# Side-chain requirements of a nanobody interface with a HEPN domain

The target is a HEPN domain-containing protein, of which the sequence shown may be a single domain. Its site is largely helical, with hydrophobic side chains set among acidic and basic ones.

Target sequence: MFDKEEFERWIAQASDTLNSARQDYSTKSYNWCCFKAQQAAEYAVKGLLKGLGVSAYGHSIVKLLRDLEIYGLSIQTLTSCAKTLDRHYVPARYPDAFTEGSPFEFYDDKTALEALSCAEKICDFCIANRKKYE

The binder is a 119-residue nanobody, with the starting sequence: QWQLVESGGGLVQAGGSLRLSCTASGFDISNFLPGWYRQTAGNEREWVAFIFRLIGALYADSVKGRFTISRDNAKNTVYLQMNSLKPEDTAVYYCAAEGLYSPDDELYWGQGTPVTVSS

A model of the two together, with the target as the first chain:
Amino acid sequence: MFDKEEFERWIAQASDTLNSARQDYSTKSYNWCCFKAQQAAEYAVKGLLKGLGVSAYGHSIVKLLRDLEIYGLSIQTLTSCAKTLDRHYVPARYPDAFTEGSPFEFYDDKTALEALSCAEKICDFCIANRKKYE
Amino acid sequence: QWQLVESGGGLVQAGGSLRLSCTASGFDISNFLPGWYRQTAGNEREWVAFIFRLIGALYADSVKGRFTISRDNAKNTVYLQMNSLKPEDTAVYYCAAEGLYSPDDELYWGQGTPVTVSS
């Protein structure tokens, strides 16, 4: 039995986060755009898992998608995007990921655009697959 | 067989306008993330605009406020309205479509339509 209300809470958060990532792109905050893109995708996948009544923890989109695969969803089209987004979870926020300088110095518009595209694909996948459970 | 066909390019004076069209055949553009790229001689293709399903249109800084991307899914077509054209906009313009649901992040290209903006 699909928990529609829980799914909708998480998708609402994912959508809001994705719009915030788009705004960061527009103001050239590319490291924050990438971080929020990862967060939006994470929230969308967690929403689908929680709708299915599955425990959803951690921040790895790759791992969360594999949990969906156990329930019969085909996720191979998303693997490249999930890996791309997972790379941003720490380095987009913490100077520790660089020998010197700060994250904003090492992110560019090309990287942020890719992150937005990946987050869009994953969010859209989760929204589309909710319909299978209605 | 799938195909993206651009049209609407040509020669225009600076300050003028052109509208590019990109029609998909053999597949449904609504299942793709469509966009426009352009390429000048000796350079890599650069993105110009994308139209996302969830977050709307996004533009390169060089064209923001002058270009508008739109789509008509019923006609399987994507448009690029180019206003206030500058000589720097001279390029071959390519339609592209990235699969939303297809394996291996499919990216399809049209043949290109040349745009020349004279001073």

Numbering is sequential along each chain and follows no antibody scheme. All structures and binding effects come from computation, not measurement.

Initially, the nanobody's CDR2 loop lies against target residues including Leu18, Arg22 and Glu120, while CDR3 reaches Thr77, Lys121 and Asp124. Each design introduces mutations into the parent, the best nanobody up to that point.

## 1. Leu58Pro + Ser102Asp

Leu58 in CDR2 rests against target Arg22 and Tyr25, and Ser102 in CDR3 grazes target Thr77. Replacing both is predicted to weaken binding greatly, and the parent is retained. No reliable pose emerges. Proline may distort the backbone and remove packing, although the two mutations are not tested separately here.

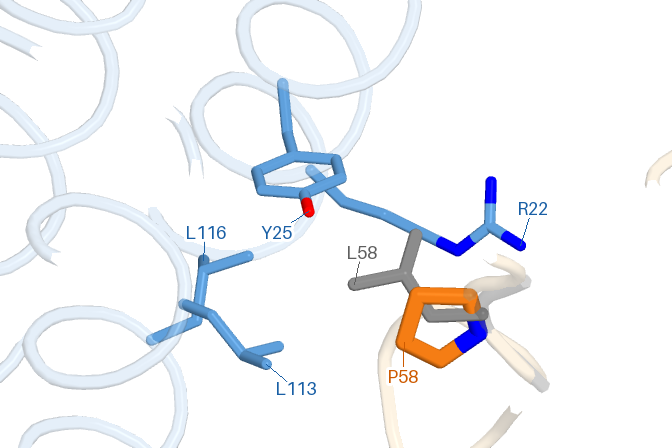
Leu58Pro is laid onto the parent's pose, with the old side chain gray, the new one orange, and target Arg22, Tyr25, Leu113 and Leu116 blue. In every panel, a dashed line is a polar contact in that particular model; only those that persist from model to model count as bonds in the text.

## 2. Glu98Trp

Glu98 in CDR3 hydrogen-bonds to target Ser117 and lies against target Lys121, forming a salt bridge. With tryptophan, the modelled interaction gets much weaker, and the mutation is dropped. The complex cannot be placed with confidence, plausibly because a bulky neutral ring both removes the charge pair and crowds the helix.

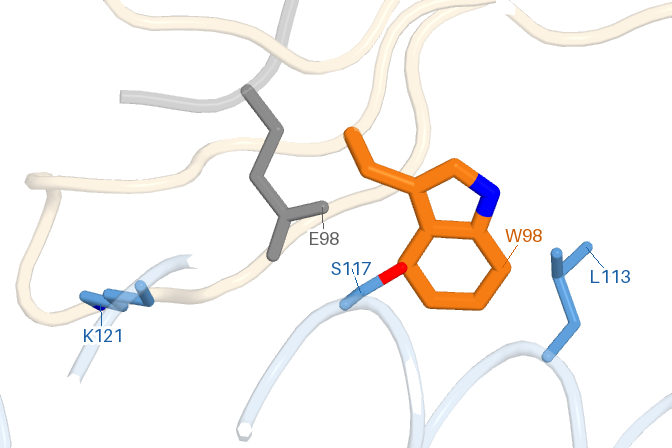
Glu98Trp is shown with target Leu113, Ser117 and Lys121.

## 3. Leu33Ile + Phe52Tyr

Leu33 in CDR1 only brushes target Ser117, while Phe52 in CDR2 packs against target Ser117 and Glu120. The pair of mutations is predicted to strengthen binding, and this design becomes the parent.

Ile33 now reaches target Lys121, and Tyr52 keeps the ring's packing while adding a hydrogen bond to Ser117. Nearby, binder Ile55 gains a backbone hydrogen bond to target Glu120 and loses contact with target Asn19. Either the altered branching or the added hydroxyl could supply the benefit.

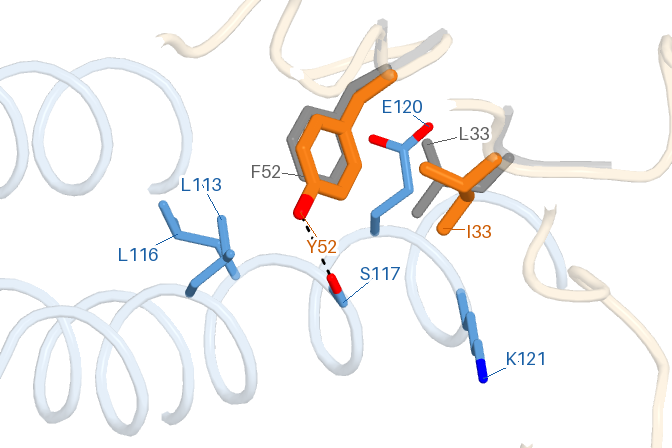
Leu33Ile + Phe52Tyr appears beside target Ser117, Glu120 and Lys121.

## 4. Tyr101Asn + Ser102Lys

In CDR3, Tyr101 hydrogen-bonds to target Asp124 and Ser102 lightly touches target Thr77. The double mutation is predicted to diminish binding and is not kept.

Asn101 merely skims Thr77, and Lys102 finds no lasting partner. Binder Ile33 and Asp105 lose their contacts with target Lys121, and binder Arg53 no longer packs against Asp124. Asparagine may be too short to replace tyrosine, and a positive charge may be unwelcome near Lys121.

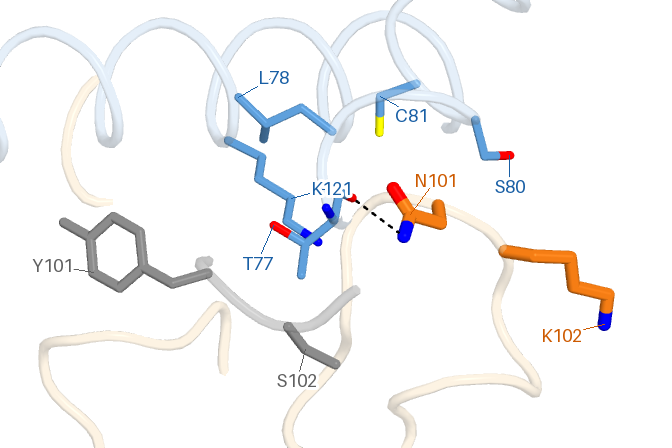
Tyr101Asn + Ser102Lys is shown near target Thr77, Ser80 and Lys121, with the parent laid onto the new pose.

## 5. Tyr52Phe + Ser102Asp

Binder Tyr52 lies against target Ser117 and Glu120, hydrogen-bonding to the serine, and binder Ser102 has marginal contact with target Thr77. The modelled interaction gets stronger with these mutations, making this the new parent.

Phe52 keeps the packing without the hydrogen bond, and Asp102 remains peripheral, so the contacts do not explain the gain. Longer-range attraction between Asp102 and target Lys121 is one possibility. The tolerance of aspartate here also points to proline as the likelier problem in design 1.

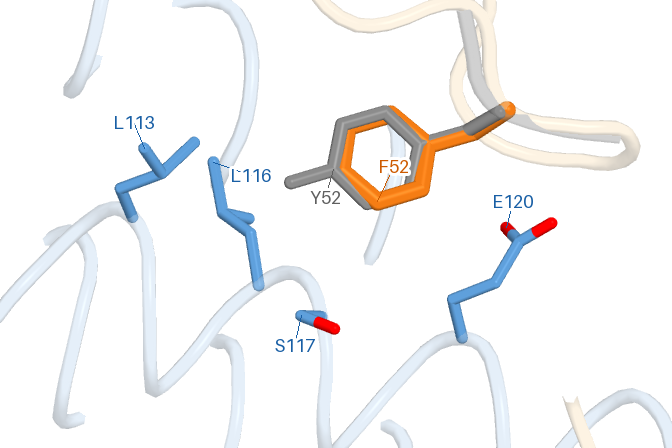
Tyr52Phe is drawn with target Leu113, Leu116, Ser117 and Glu120.

## 6. Arg53Asn + Ile55Lys

In CDR2, Arg53 forms a salt bridge with target Asp124, and Ile55 nestles against target Leu18, Arg22 and Leu116. Both make backbone hydrogen bonds to target Glu120, as Ile55 also does to Arg22. The mutations are predicted to weaken binding severely, leaving the parent in place.

There is no dependable pose to inspect. Losing the charge pair could be costly, as could placing lysine in a hydrophobic patch beside an arginine.

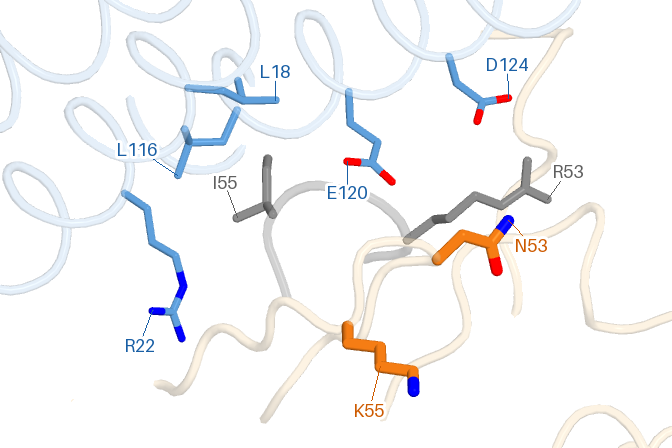
Arg53Asn + Ile55Lys is laid onto the parent's pose near target Leu18, Arg22, Glu120 and Asp124.

## 7. Asp105Asn

Asp105 in CDR3 makes a salt bridge with target Lys121. Its replacement by the corresponding amide is predicted to boost binding, and Asn105 is carried forward.

The new residue hydrogen-bonds to the same lysine. Because binder Glu98 already offers Lys121 a negative charge and Asp102 shares the loop, a neutral partner may ease repulsion among the acids while costing less to remove from water.

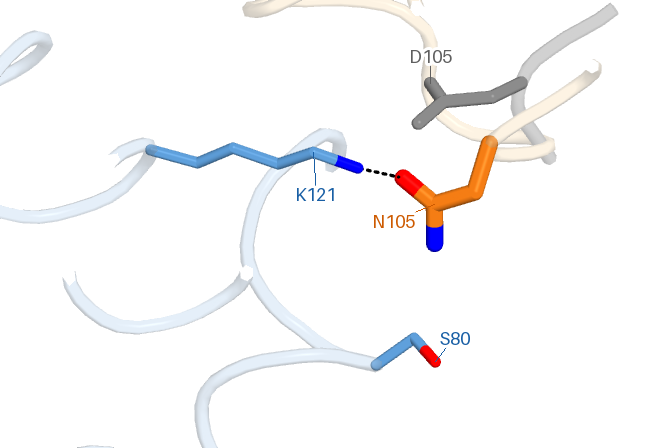
Asp105Asn is shown beside target Ser80 and Lys121.

## 8. Ile33Leu + Asn105Asp

Both binder residues engage target Lys121, Ile33 through packing and Asn105 through a hydrogen bond. When they revert to their starting identities, the modelled interaction gets much weaker, and the parent stands.

Leu33 retains only a glancing contact with target Ser117, while Asp105 restores the salt bridge. Design 7 suggests that aspartate accounts for some of the loss, and the missing isoleucine packing may add to it.

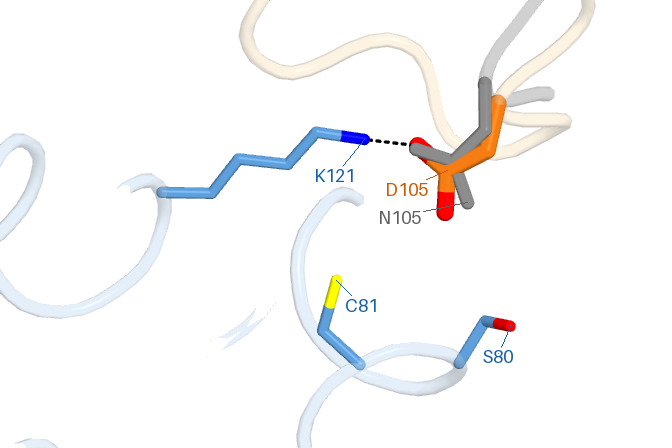
Asn105Asp appears with target Ser80, Cys81 and Lys121.

## 9. Phe52Tyr + Glu98Asp + Gly99Ala

Binder Phe52 rests on target Ser117 and Glu120. In CDR3, Glu98 packs and pairs its charge with target Lys121, which Gly99 scarcely reaches. Together the mutations are predicted to strengthen binding, and all three pass into the parent.

Tyr52 regains the hydrogen bond to Ser117, Asp98 keeps the salt bridge with less packing, and Ala99 still makes little contact. The shorter acid and the replacement of glycine may stiffen CDR3, but no single mutation can be credited.

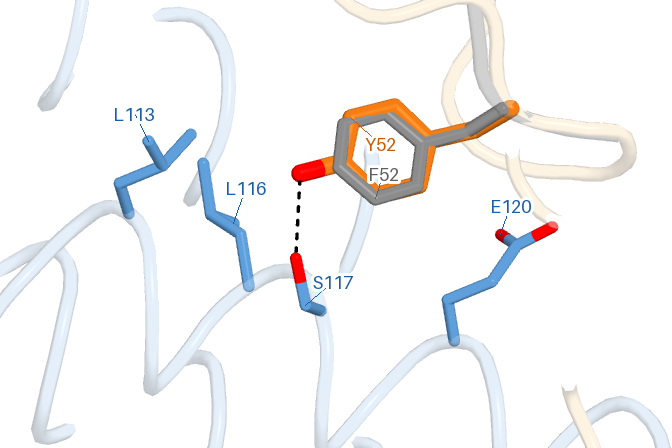
Phe52Tyr is shown with target Leu113, Leu116, Ser117 and Glu120.

## 10. Leu100Phe + Pro103Arg + Asn105Gly

Within CDR3, Leu100 leans on target Lys121, Pro103 sits against target Thr77, and Asn105 hydrogen-bonds to the lysine. This combination is predicted to diminish binding sharply and is set aside.

Phe100 lies against target Glu114 instead, and neither Arg103 nor Gly105 holds a contact. Binder Ile33 gains packing with target Ser117, but binder Tyr101 loses target Asp124 and Phe125, and binder Leu54 also leaves Asp124. Such widespread changes suggest a rearranged loop.

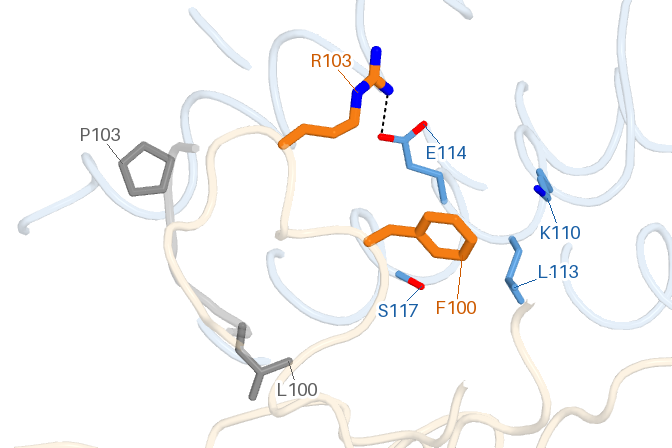
Leu100Phe + Pro103Arg is shown with target Leu113, Glu114 and Ser117, the parent being laid onto the new pose.

## 11. Asn31Thr + Tyr52Phe + Asn105Asp

Asn31 in CDR1 has no persistent target contact, whereas binder Tyr52 and Asn105 hydrogen-bond to target Ser117 and Lys121, respectively. The modelled interaction gets far weaker, so the parent is unchanged.

Thr31 remains uninvolved, and Phe52 trades its hydrogen bond for extra packing with target Leu113 and Leu116. Asp105 makes no stable contact, and binder Tyr101 leaves target Phe125. Given design 7, aspartate is a likely contributor, though the other mutations may also matter.

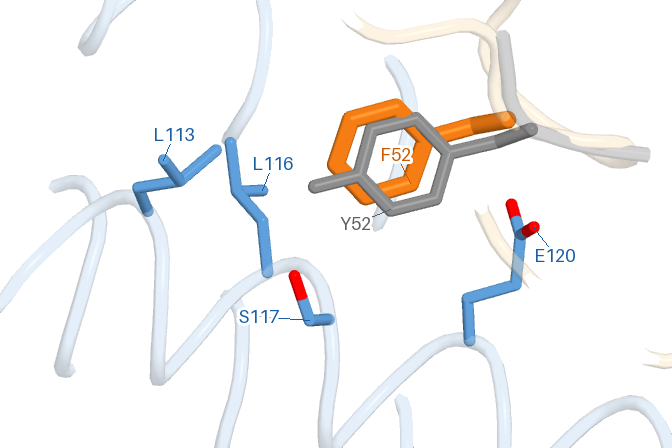
Tyr52Phe appears among target Leu113, Leu116, Ser117 and Glu120.

## 12. Leu107Val

Leu107, near the end of CDR3, makes no sustained contact with the target. Valine is predicted to weaken binding greatly and is not adopted. It makes no sustained contact either, but binder Asn105 loses its hydrogen bond to target Lys121. The effect is probably indirect, with leucine supporting the loop shape that presents other residues.

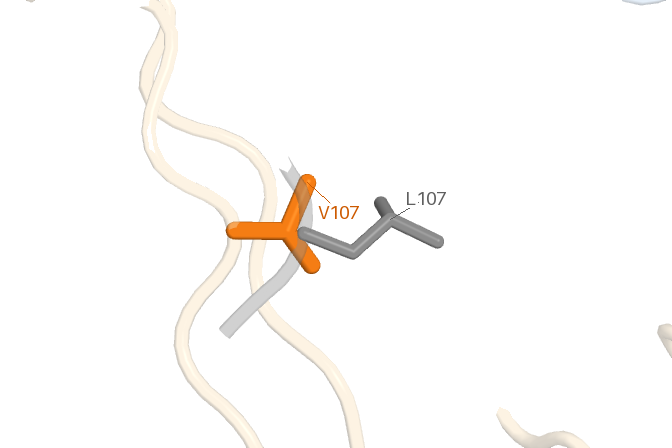
Leu107Val is shown with no target residue close enough to be drawn.

## 13. Leu58Phe

Binder Leu58 lies against target Tyr25 in the parent. Phenylalanine is predicted to diminish binding drastically, and leucine stays. The pose is too uncertain to assign contacts. Taken with the proline in design 1, this suggests that the position depends on leucine's size and shape as well as its hydrophobicity.

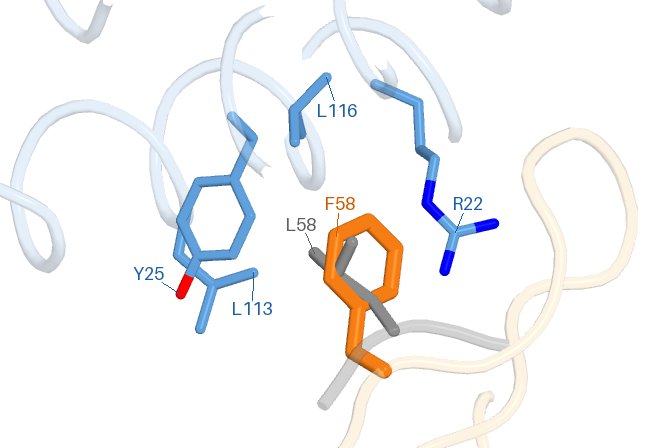
Leu58Phe is drawn with target Arg22, Tyr25, Leu113 and Leu116.

## 14. Arg53Lys + Leu100Met

Binder Arg53 forms a salt bridge with target Asp124 and a backbone hydrogen bond to target Glu120, while binder Leu100 rests on target Lys121. With both replaced, the modelled interaction gets much weaker, and the design is discarded.

Lys53 reproduces arginine's contacts, Met100 spreads across target Cys81, Ser117, Cys118 and Lys121, and binder Ile33 picks up Ser117. However, binder Tyr101 loses target Asp124 and Phe125, and binder Pro103 loses target Thr77. Methionine may gain its contacts by displacing the rest of CDR3, although lysine's role is not isolated.

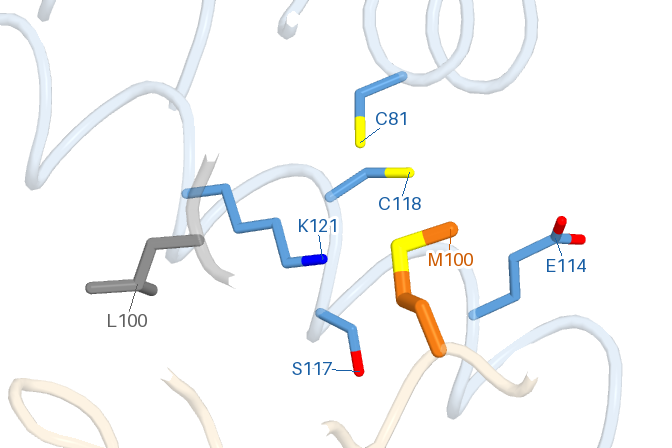
Leu100Met is shown near target Cys81, Ser117, Cys118 and Lys121, with the parent laid onto the new pose.

## 15. Tyr52Phe + Asp98Lys

Binder Tyr52 hydrogen-bonds to target Ser117, and binder Asp98 pairs with target Lys121. These mutations are predicted to weaken binding substantially, and neither is kept.

Phe52 loses its hydrogen bond and extends to target Leu113. Lys98 lies against Ser117 and forms a salt bridge with target Glu114. New hydrogen bonds join binder Ala99 to Lys121 and binder Asn105 to Glu114, but binder Ile33 loses its packing and Tyr101 its bond to target Asp124. Since Phe52 is tolerated in design 5, charge reversal beside Lys121 is the likelier cause.

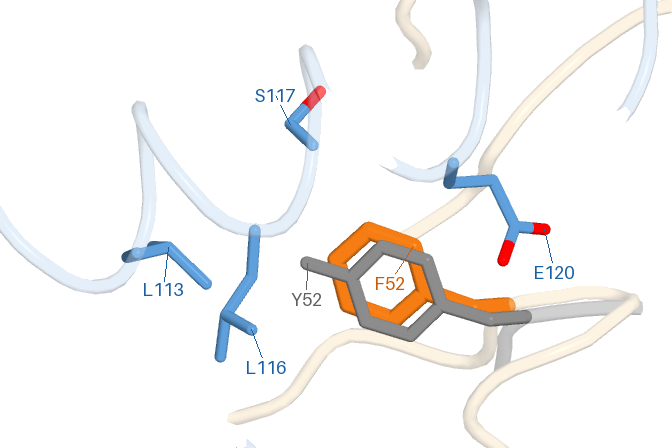
Tyr52Phe is shown beside target Leu113, Leu116, Ser117 and Glu120.

## 16. Leu54Arg

Leu54 in CDR2 fits among target Leu18, Glu120, Cys123, Asp124 and Ile127. Arginine is predicted to diminish binding greatly, so the parent is retained.

Arg54 preserves a backbone hydrogen bond to Glu120 and gains a salt bridge with Asp124, but loses Leu18 and Cys123. The new charge pair apparently cannot repay the lost hydrophobic packing.

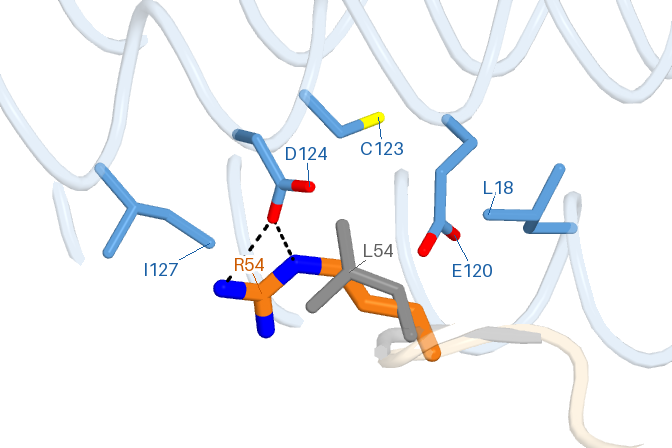
Leu54Arg appears with target Leu18, Glu120, Cys123, Asp124 and Ile127.

## 17. Tyr101Phe

Binder Tyr101 packs against target Thr77 and Phe125 and hydrogen-bonds to target Asp124. Without the hydroxyl, the modelled interaction gets weaker, and tyrosine stays. Phe101 keeps only the Phe125 contact, suggesting that the hydroxyl both supplies a useful bond and positions the ring.

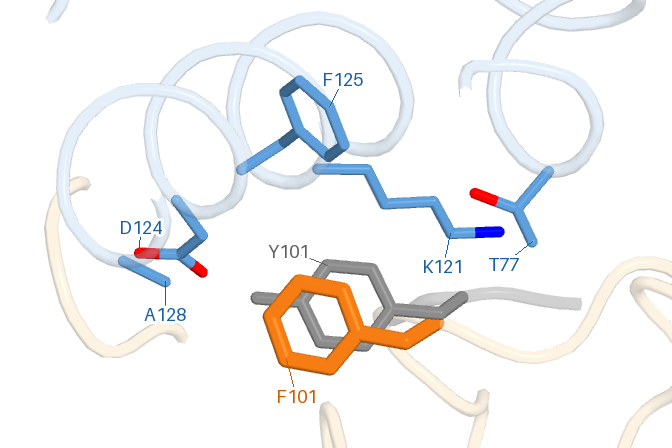
Tyr101Phe is drawn with target Thr77, Asp124 and Phe125.

## 18. Phe50Thr + Tyr52Lys + Ala57Gly

In CDR2, Phe50 covers target Leu113, Tyr52 engages target Ser117 and Glu120, and Ala57 makes a backbone hydrogen bond to target Arg22. The triple mutation is predicted to weaken binding severely and is rejected. No trustworthy pose results. Removing two aromatic rings probably strips away packing, and glycine may loosen the backbone.

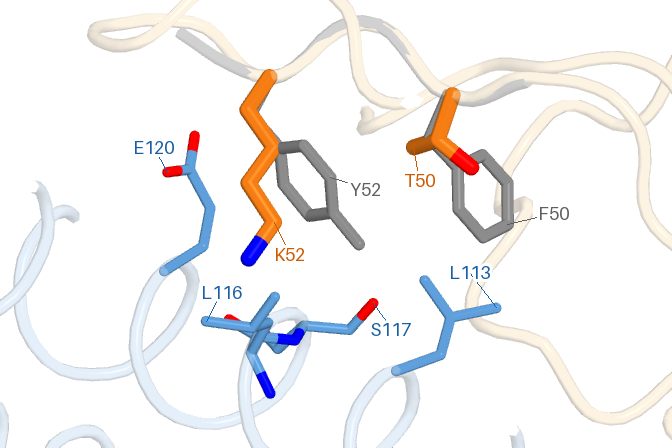
Phe50Thr + Tyr52Lys is laid onto the parent's pose near target Leu113, Leu116, Ser117 and Glu120.

## What the predictions favor

Design 9 is the best overall, with a confidently modelled interface and much stronger predicted binding than the start. It carries Leu33Ile + Phe52Tyr + Glu98Asp + Gly99Ala + Ser102Asp + Asp105Asn.

Final sequence: QWQLVESGGGLVQAGGSLRLSCTASGFDISNFIPGWYRQTAGNEREWVAFIYRLIGALYADSVKGRFTISRDNAKNTVYLQMNSLKPEDTAVYYCAADALYDPDNELYWGQGTPVTVSS

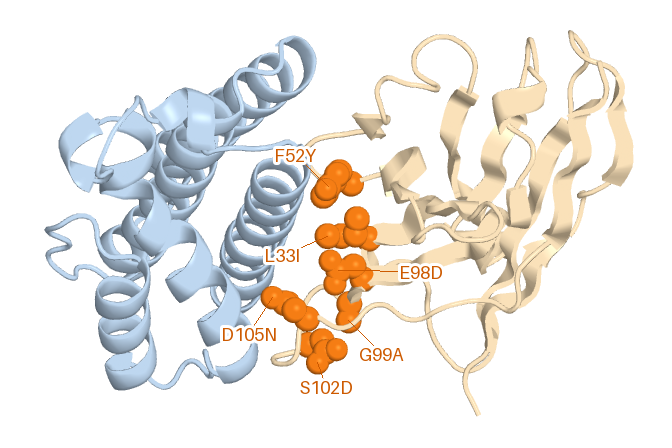
The final complex is shown with the target pale blue, the binder pale orange, and side chains that differ from the start as orange spheres.

The predictions favor a largely hydrophobic CDR2. Binder Leu54 and Ile55 cover the patch around target Leu18, Phe50 meets target Leu113, and Leu58 fits against target Tyr25. Position 52 suits an aromatic ring, with no isolated comparison of tyrosine and phenylalanine. Backbone bonds to target Glu120 and the salt bridge from binder Arg53 to target Asp124 complete this surface. Framework Trp47 and Asp61 also contact the target but are untested.

Around target Lys121, the favored binder combines aliphatic packing from Ile33 and Leu100, an acid at 98 and a neutral amide at 105. Binder Tyr101 benefits from its hydroxyl, Pro103 rests on target Thr77, and Leu107 appears to support the loop.

The predictions disfavor positive charges in CDR2's hydrophobic positions, phenylalanine and probably proline at 58, bulky or basic residues at 98, aspartate at 105 and valine at 107. They also argue against adding salt bridges or packing at the expense of the existing fit.